# Fitting an antibody to a phage-associated protein

The site on this phage-associated protein from Pseudomonadota posed a problem of mixed chemistry. A glutamate sat directly beside an arginine, with hydrophobic side chains and exposed backbone close by. An antibody Fv had to accommodate both charges while covering the greasy patches and satisfying the polar groups it buried.

Target sequence: MMKPSESLRAAGRPIAYYPKLAKPLGGVNAAILFGHFFYWNDKTQYESGIYRTAEEIEIETGLSVQEQRTARAKLRERGVLIETEKRIEHRIYYKLNLDALMI

Starting Fv: VH: QVQLQQSGAEVKKPGESLKISCKGSGYDFSAKFLGWVRQMPGKGLEWMGIIQLFLDNTRYSPSFQGQVTISADKSISTAYMQWSSLKASDTAMYYCARLTPVYNERTPYQLNLVMDIWGQGTMVTVSS VL: DIQMTQSPSTLSASVGDRVTITCRASQSISNALAWYQQKPGKAPKLLIYQASTLQSGVPSRFSGSESGTEFTLTISSLQPDDFATYYCQQYYSYPLTFGQGTKLEIK

Predicted complex (target, then binder):
């Protein structure tokens, strides 16, 4: 029988987010998604920005496709998130505009 | 449906204080930016300042820094401009306007804000 | 500060005319330029942003163009509803600044 701590490790790595950004960004889900993009912001090799599929994001954050869509809208509304859709590639690329947090 | 409703006209004497308001409806007020614009009688438009409502940050035009205070009460979707001591030269129409981010591929990492919705204006008359 | 200079200050024209209003920036602002229309006693209304992008609900007779630091608002066939004062405004850097306005009057 597994110890409780061994069962939790099997659930994958915990993630962190910035709780102080939750209310300003329009909720915990938006703050989690922001933190995810903030982590990748300086690691992307793509000219158009961060490429992460909805499935990859769900695996790492637990946010469903619908929860991601809602959180993305809140971040775009605030000027914090820029999306570039490449329809030929069937991809969405993401950029953070951190200046929207520091006017 | 998206509206900015400003408080009514004011007639004041020099030295009096004043607080005027701008109430937003039909959209998520706390998620946007709001700016103030002065128009002196028979003159053009002058940007006075901006408030970033979701973080409560403000920036003033240098011409108005220290002369007015921009604030908001997000619980009632209302922004304010206030003077501690009015002057006759403050006689003007004052507009609030919603500022909305737009993507600009030439400046993708710069915040580009356009004034897409305007309030009806508040006329302030300051005379002896 | 970026100064925006409009010309002409006043323009007289007739219904059906093609009219052109010019705005010059004192330095490069990329295409971060908006045009507003203001009728007497009314708030300004956004017509164009990013120099040439028409705001939703604005008639297609309005158009904008740019060449370097010079920006142009064109009304292809003037209508009675178009007699107003027009302002350009840069949003490239703080402080945000407007041109002094162009009053379009009926001839």
């Amino acid at each position: 029988m597994m110890k409780p701590s061994e069962s939790l490790r099997a659930a994958g790595r915990p993630i962190a987010y910035y709780p102080k950004l939750a209310k300003p960004l329009g909720g915990v889900n938006a703050a989690i998604l922001f933190g995810h993009f903030f982590y990748w912001n300086d690691k992307t090799q793509y000219e158009s920005g961060i490429y992460r599929t909805a499935e990859e994001i769900e695996i790492e954050t637990g946010l469903s496709v619908q929860e991601q869509r809602t959180a993305r809208a809140k971040l775009r509304e605030r000027g914090v998130l820029i999306e570039t859709e490449k329809r030929i590639e069937h991809r969405i690329y993401y950029k953070l505009n951190l200046d929207a947090l520091m006017i | 449906q998206v509206q900015l409703q400003q408080s009514g006209a004011e007639v004041k004497k020099p030295g009096e204080s004043l607080k005027i308001s701008c109430k937003g409806s039909g959209y998520d007020f706390s998620a946007k930016f709001l700016g103030w614009v002065r128009q002196m009688p028979g003159k053009g438009l002058e940007w006075m300042g901006i408030i970033q409502l979701f973080l409560d940050n403000t920036r003033y035009s240098p011409s108005f820094q220290g002369q007015v205070t921009i604030s908001a009460d997000k619980s009632i979707s209302t922004a304010y401009m206030q003077w501690s001591s009015l002057k006759a030269s403050d006689t003007a129409m004052y507009y609030c306007a919603r500022l909305t981010p737009v993507y600009n591929e030439r400046t993708p990492y710069q915040l580009n804000l356009v004034m897409d919705i305007w309030g009806q204006g508040t006329m302030v008359t300051v005379s002896s | 500060d970026i100064q925006m200079t409009q010309s002409p200050s006043t323009l007289s024209a007739s219904v059906g005319d093609r009219v052109t209003i010019t705005c010059r920036a004192s330095q490069s602002i990329s295409n971060a330029l908006a045009w507003y229309q203001q009728k007497p006693g009314k708030a300004p209304k956004l017509l164009i942003y990013q120099a040439s992008t028409l705001q939703s609900g604005v008639p297609s007779r309005f158009s904008g163009s740019e060449s370097g630091t010079e920006f142009t608002l064109t009304i292809s066939s003037l209508q009675p509803d178009d007699f107003a004062t027009y302002y350009c405004q840069q949003y490239y850097s703080y402080p945000l600044t407007f041109g002094q306005g162009t009053k379009l009057e009926i001839k």

Every structure and change in binding described here came from computer prediction, with nothing measured at the bench. Antibody residues carry H: for the heavy chain or L: for the light, numbered sequentially along each chain; unprefixed residues are the target's.

At the start, CDR-H1 lay against helical Glu77 and Arg78, CDR-H2 reached Pro24 and the stretch from Ala100 to Ile103, and CDR-H3 met Gly79, Ile82, Lys95 and Ala100. A script chose the mutations, and each variant was compared with the parent, the best design up to that point.

## Variant 1

H:Lys32 to Arg, H:Phe54 to Tyr and H:Gln110 to Arg were strongly disfavored by the calculation. In the parent, the lysine had rested against Glu77, the phenylalanine against Pro24 and Arg78, and the glutamine had grazed Asn97. Although the first two substitutions were conservative, no reliable binding pose emerged to show what had changed.

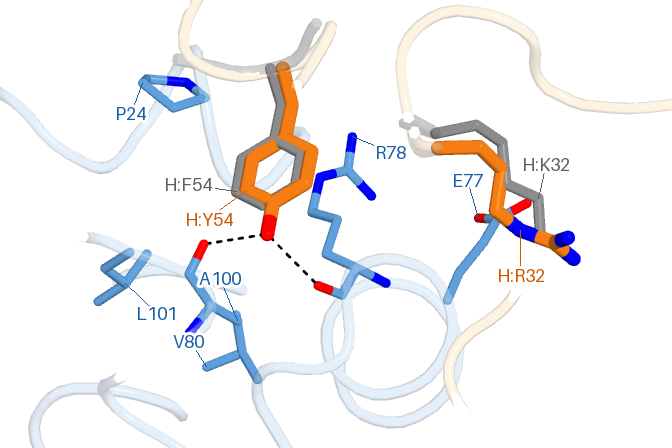
H:Phe54 to Tyr and H:Lys32 to Arg near Pro24, Glu77 and Arg78, with old side chains gray, new ones orange and target residues blue. These views use one predicted model apiece and draw its polar contacts as dashes; a bond that most other predictions lack is treated as absent in the text.

## Variant 2

H:Lys32 to Arg, H:Tyr109 to Asn and H:Gln110 to Arg were favored, and became the parent. H:Arg32 kept the lysine's contact with Glu77 and added a salt bridge, a plausible source of the gain, since the broad guanidinium group pairs well with a carboxylate. H:Asn109 traded the tyrosine's packing against Lys95 for glancing contacts with Lys95, Asn97 and Asp99, while H:Arg110 still only brushed Asn97. Both arginines had appeared in variant 1, so their effect evidently depended on their company.

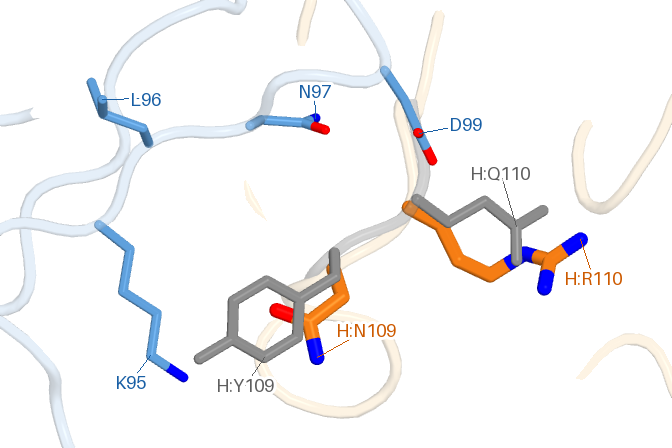
H:Tyr109 to Asn and H:Gln110 to Arg beside Lys95, Asn97 and Asp99.

## Variant 3

The calculation strongly disfavored H:Phe33 to Leu, H:Gln52 to Tyr, H:Phe54 to Leu and H:Arg59 to Val. The glutamine and arginine had hydrogen-bonded to the backbone of Ala100 and Ile103, respectively, while H:Phe33 lay against Ile103 and H:Phe54 against Pro24 and Arg78. Disturbing so much together may have been too costly, but the resulting pose was too uncertain to tell.

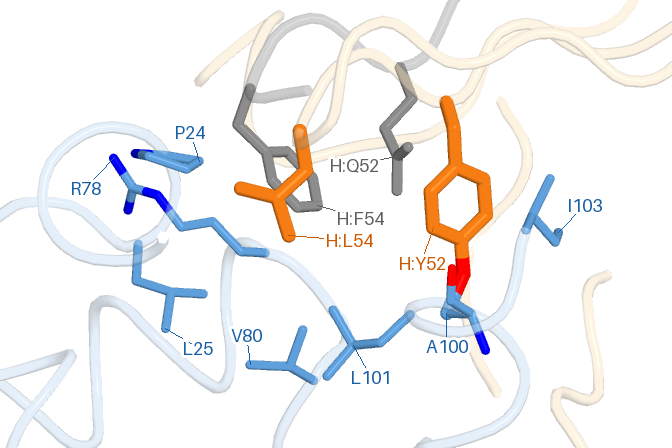
H:Gln52 to Tyr and H:Phe54 to Leu among Pro24, Arg78, Ala100 and Ile103.

## Variant 4

H:Ala31 to Gly, H:Phe33 to Leu and H:Phe54 to Tyr were disfavored. The new tyrosine stayed against Arg78 and hydrogen-bonded to the backbone of Arg78 and Ala100, though packing against Pro24 was lost. The smaller residues loosened the contacts of H:31 with Glu77 and Arg78, and of H:33 with Ile103. In this parent, the lost packing may have outweighed the new bonds.

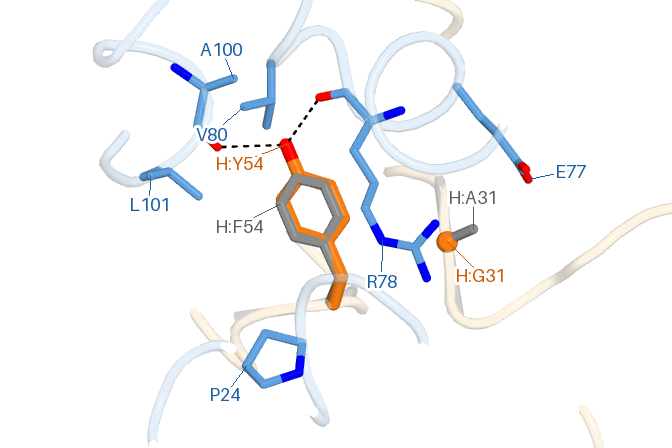
H:Phe54 to Tyr and H:Ala31 to Gly near Pro24, Glu77, Arg78 and Ala100.

## Variant 5

H:Ala31 to Gly, H:Ile50 to Leu, H:Thr107 to Ile and L:Leu96 to Trp were favored and carried forward. Glycine again withdrew from Glu77 and Arg78, H:50 skimmed Ile103 as before, and the other two positions had no lasting contact with the target in either form. The gains appeared elsewhere: H:Asp28 formed a salt bridge with Arg78, and H:Pro101 settled against Glu77. The loops may have shifted subtly, although no single mutation could be credited.

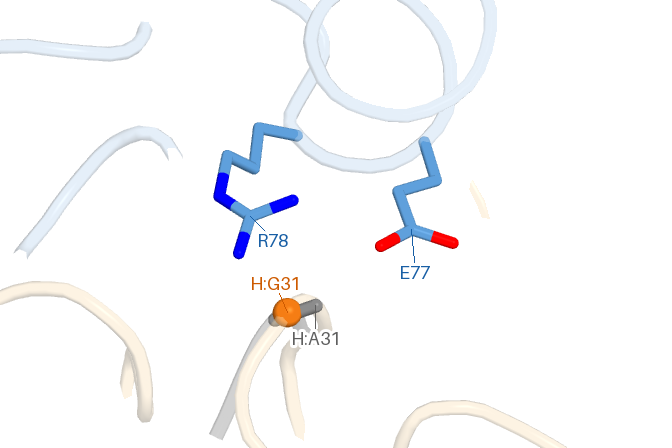
H:Ala31 to Gly beside Glu77 and Arg78.

## Variant 6

H:Asp28 to Phe, H:Ser30 to Leu, H:Tyr103 to Ile and H:Leu111 to Phe were heavily disfavored, leaving no dependable pose. Removing the aspartate eliminated a like charge near Glu77, but also the salt bridge to Arg78, a residue the serine had only grazed. The CDR-H3 mutations reshaped the side chains that had covered Ile82 and Ala100, where added hydrophobicity may have been a poor substitute for fit.

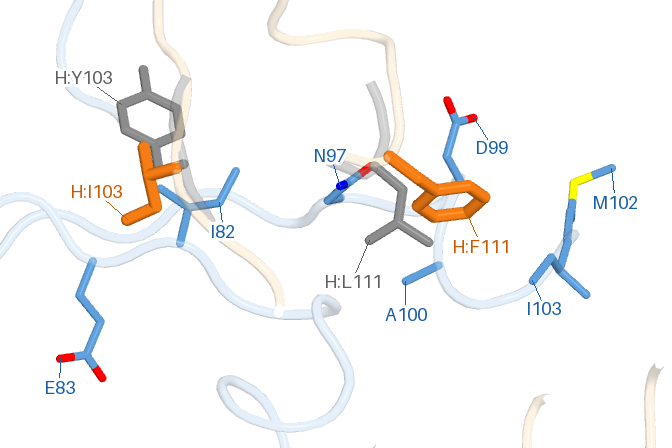
H:Leu111 to Phe and H:Tyr103 to Ile, laid onto the parent's pose near Ile82, Asp99 and Ala100.

## Variant 7

With H:Arg59 to Lys, H:Pro101 to Leu, H:Tyr103 to Phe and H:Leu111 to Arg, the design was strongly disfavored and could not be placed with confidence. H:Arg59 had by then only skimmed Ile103, so suspicion fell on CDR-H3. It lost the rigid proline against Glu77 and Gly79 and the hydroxyl of the tyrosine against Ile82, and gained a charge where leucine had met nonpolar Ala100.

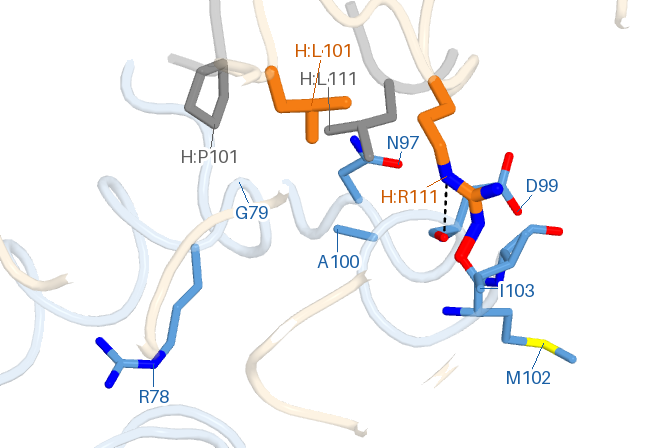
H:Leu111 to Arg and H:Pro101 to Leu near Gly79, Asp99 and Ala100.

## Variant 8

The calculation favored H:Phe33 to Leu, H:Phe54 to Tyr, H:Asn112 to Leu and H:Met115 to Phe, which gave the next parent. H:Tyr54 again exchanged packing against Pro24 for hydrogen bonds to the Arg78 and Ala100 backbone, with its ring still on Arg78. H:Leu33 let go of Ile103, and H:112 and H:115 stayed clear of the target. H:Leu111 gained packing against Asp99, while the H:Asp28 salt bridge and the H:Pro101 contact with Glu77 disappeared.

All three mutations of variant 4 were now present in a favored design. The difference lay in residues with little or no target contact, which may have changed how the loops were supported.

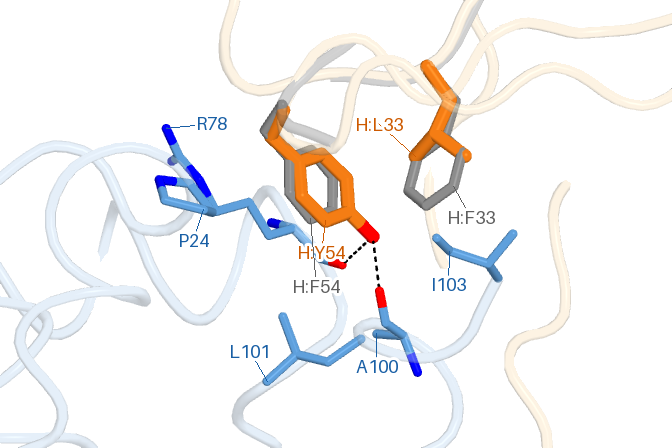
H:Phe54 to Tyr and H:Phe33 to Leu near Pro24, Arg78, Ala100 and Ile103.

## Variant 9

H:Asp28 to Tyr, H:Asn57 to Trp, H:Arg110 to His and H:Leu111 to Met were strongly disfavored. In the parent, H:Arg110 and H:Leu111 had made backbone hydrogen bonds to Asn97 and Asp99, respectively, and H:Asn57 had rested on Ile103. New side chains can disturb such bonds by moving a loop, though no trustworthy pose confirmed that here. Removing the acid near Glu77 did not rescue the combination.

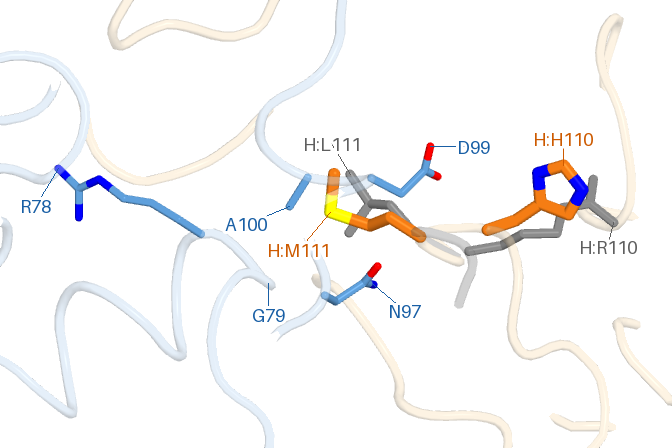
H:Leu111 to Met and H:Arg110 to His, laid onto the parent's pose beside Asn97, Asp99 and Ala100.

## Variant 10

H:Gly31 to Tyr, H:Asn57 to Leu and H:Pro101 to Trp were also disfavored by a wide margin. Large rings replaced a glycine at the edge of Glu77 and Arg78 and a proline against Gly79, while leucine removed the amide beside Ile103. Crowding was conceivable, but the geometry remained unresolved.

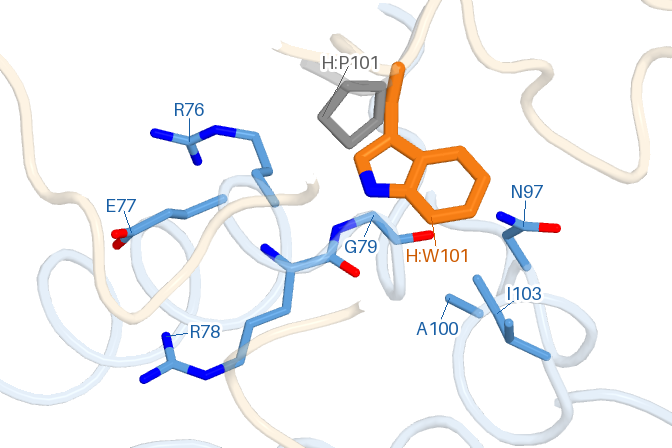
H:Pro101 to Trp near Glu77, Arg78 and Gly79.

## Variant 11

The calculation came down strongly against H:Asp28 to Ser, H:Gly31 to Thr and H:Pro101 to Ala, and offered no credible pose. These modest side chains faced the same stretch, Glu77 to Gly79, so bulk alone seemed an insufficient explanation. Glycine permits unusual backbone angles and proline restricts them; replacing either might have altered loop shape.

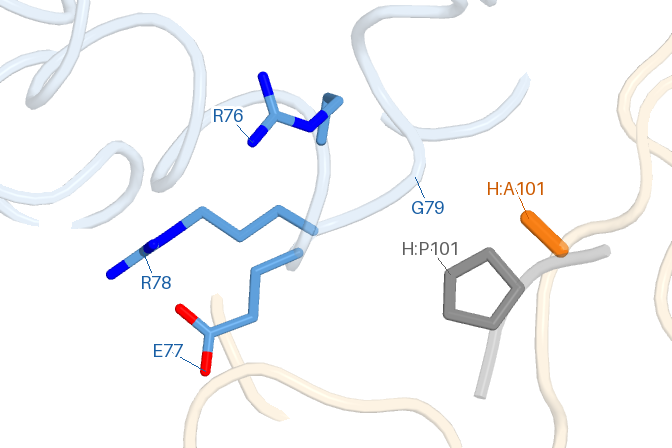
H:Pro101 to Ala beside Glu77, Arg78 and Gly79.

## Variant 12

H:Tyr54 to Lys, H:Tyr103 to Phe, H:Arg110 to Leu and H:Leu111 to Gln were sharply disfavored, with no convincing complex. Lysine brought a positive charge to the position where a ring had lain on Arg78, which probably did not help. The other mutations altered the residues facing Ile82, Asn97, Asp99 and Ala100, so the cause could not be localized.

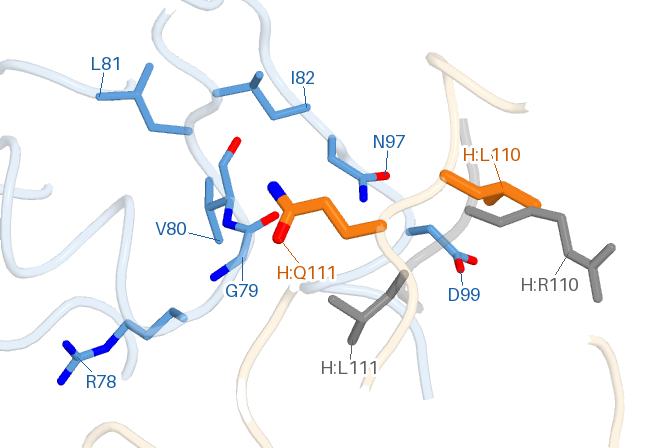
H:Leu111 to Gln and H:Arg110 to Leu, laid onto the parent's pose near Ile82, Asn97 and Asp99.

## Variant 13

H:Gly31 to Ile, H:Gln52 to Glu, H:Pro108 to Phe and H:Arg110 to Lys were strongly disfavored, and the pose became uncertain. Glutamine had hydrogen-bonded to the Ala100 backbone, and glutamate, though similar in shape, normally cannot donate such a bond. Another glycine and proline were also lost, beside Arg78 and Asn97 respectively. Keeping a positive charge at H:110 was not enough.

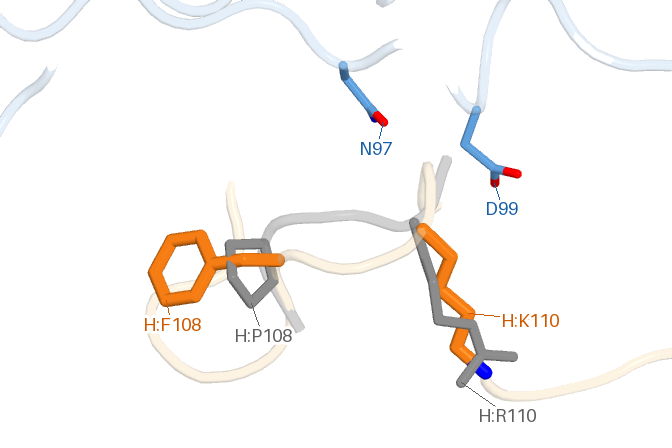
H:Pro108 to Phe and H:Arg110 to Lys, laid onto the parent's pose beside Asn97 and Asp99.

## Variant 14

For H:Leu55 to Phe, H:Tyr103 to Met, H:Pro108 to Lys and H:Leu111 to Val, the calculation was strongly unfavorable and gave no reliable placement. H:Leu55 had nestled against Pro24 and Leu101, H:Tyr103 against Ile82, and H:Leu111 against Asp99 and Ala100. Their replacements were all hydrophobic, suggesting that shape mattered, unless losing the proline near Asn97 was responsible.

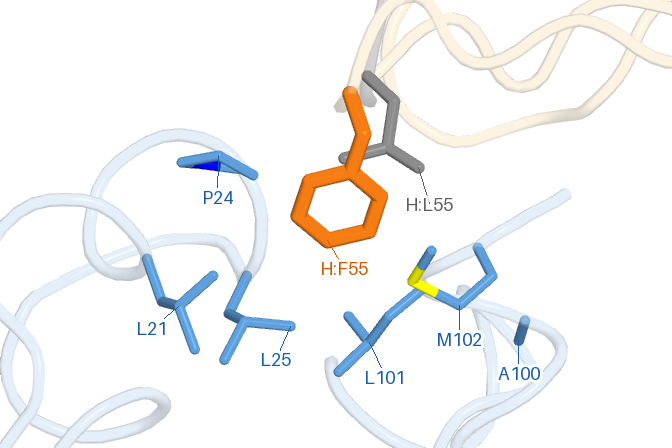
H:Leu55 to Phe among Pro24, Leu25 and Leu101.

## Variant 15

H:Asn57 to Trp, H:Pro101 to Val, H:Tyr103 to Asp and H:Asn109 to Lys were heavily disfavored. Aspartate was an unlikely partner for hydrophobic Ile82, and the contacts with Ile103 and Gly79 were altered too. Lysine might have complemented Asp99, which H:Asn109 had brushed, but no dependable pose was available to judge.

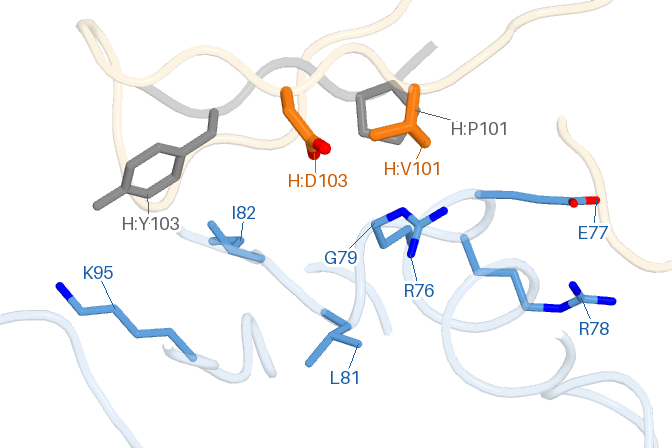
H:Pro101 to Val and H:Tyr103 to Asp near Gly79, Ile82 and Lys95.

## Variant 16

The calculation strongly disfavored H:Tyr54 to Asp, H:Leu55 to Met and H:Tyr103 to Ile, leaving the arrangement in doubt. Aspartate offered a charge opposite to Arg78, but lacked the ring and hydroxyl that had met that residue and the Ala100 backbone. Packing against Pro24, Leu101 and Ile82 may also have suffered.

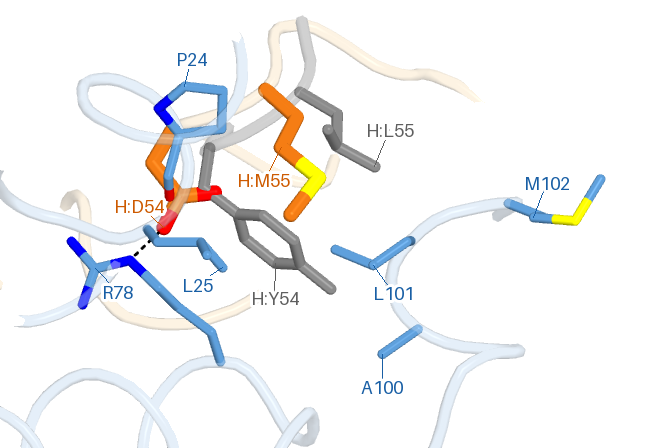
H:Tyr54 to Asp and H:Leu55 to Met near Pro24, Arg78, Ala100 and Leu101.

## Variant 17

H:Asn57 to Ser, H:Pro101 to Val and H:Arg110 to His were disfavored by a large margin, again without a settled pose. Serine offered less surface to Ile103, and histidine replaced the residue bonded to Asn97. Valine approximated proline's size against Gly79 but lacked its ring, again hinting that backbone constraint mattered.

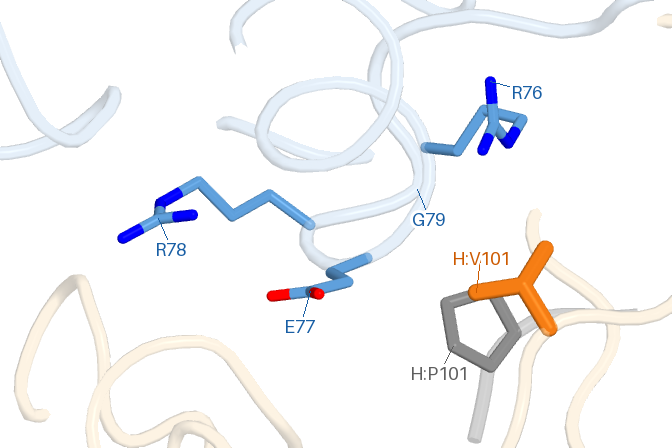
H:Pro101 to Val beside Glu77, Arg78 and Gly79.

## Variant 18

H:Tyr54 to Leu, H:Pro101 to Val and H:Arg110 to Phe were strongly disfavored, and no credible complex formed in the prediction. Leucine could not reproduce the tyrosine's hydrogen bonds to Arg78 and Ala100, while the other mutations again changed the residues facing Gly79 and Asn97. Any of them could have contributed.

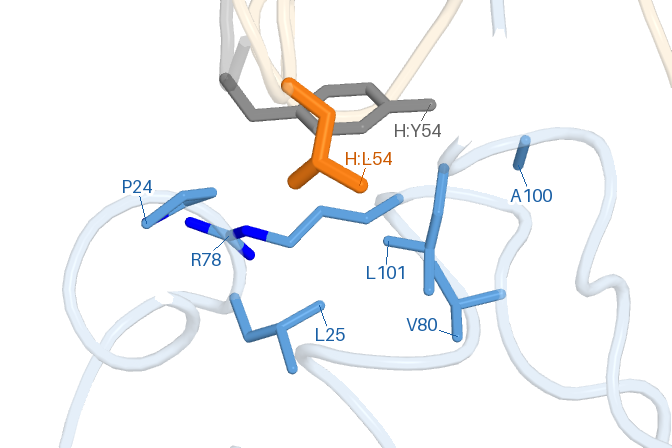
H:Tyr54 to Leu among Pro24, Arg78 and Ala100.

## What this target wanted from a binder

Variant 8, which included the mutations of variants 2 and 5, was the best design. The calculation strongly favored it over the start, although its predicted interface was only moderately confident.

Final Fv: VH: QVQLQQSGAEVKKPGESLKISCKGSGYDFSGRLLGWVRQMPGKGLEWMGLIQLYLDNTRYSPSFQGQVTISADKSISTAYMQWSSLKASDTAMYYCARLTPVYNERIPNRLLLVFDIWGQGTMVTVSS VL: DIQMTQSPSTLSASVGDRVTITCRASQSISNALAWYQQKPGKAPKLLIYQASTLQSGVPSRFSGSESGTEFTLTISSLQPDDFATYYCQQYYSYPWTFGQGTKLEIK

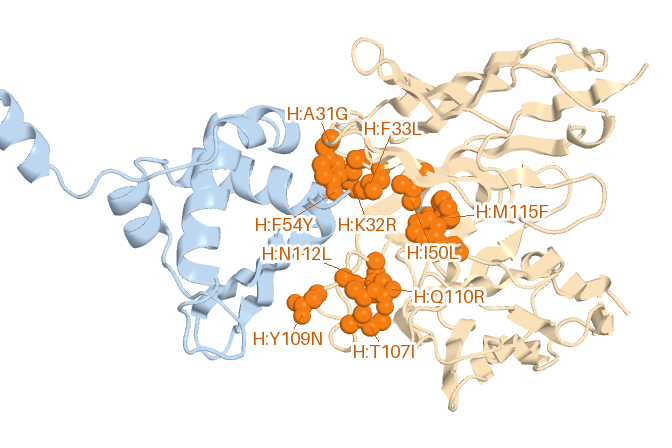
The whole final complex, with the target pale blue, the binder pale orange and side chains that differ from the start as orange spheres.

Because mutations always came in groups, the preferences at individual positions remained inferences. The predictions favored arginine at H:32 to pair with Glu77, a neutral amide at H:52 for the Ala100 backbone, and, in a suitable background, tyrosine at H:54 to lie on Arg78 and bond to nearby backbone. Packing came from H:Leu55 on Pro24 and Leu101, H:Asn57 on Ile103, H:Pro101 on Gly79 and H:Tyr103 on Ile82. H:Arg110 and H:Leu111 made backbone hydrogen bonds to Asn97 and Asp99, with the leucine also covering Ala100.

The predictions disfavored every combination that replaced H:Pro101, H:Tyr103 or H:Leu111, enlarged H:Gly31, or put a nonaromatic residue at H:54. Even H:Asp28, despite its like charge near Glu77, was never replaced in a favored variant. They leaned instead toward conservative changes to the polar contacts, accompanied by hydrophobic substitutions at positions that hardly met the target.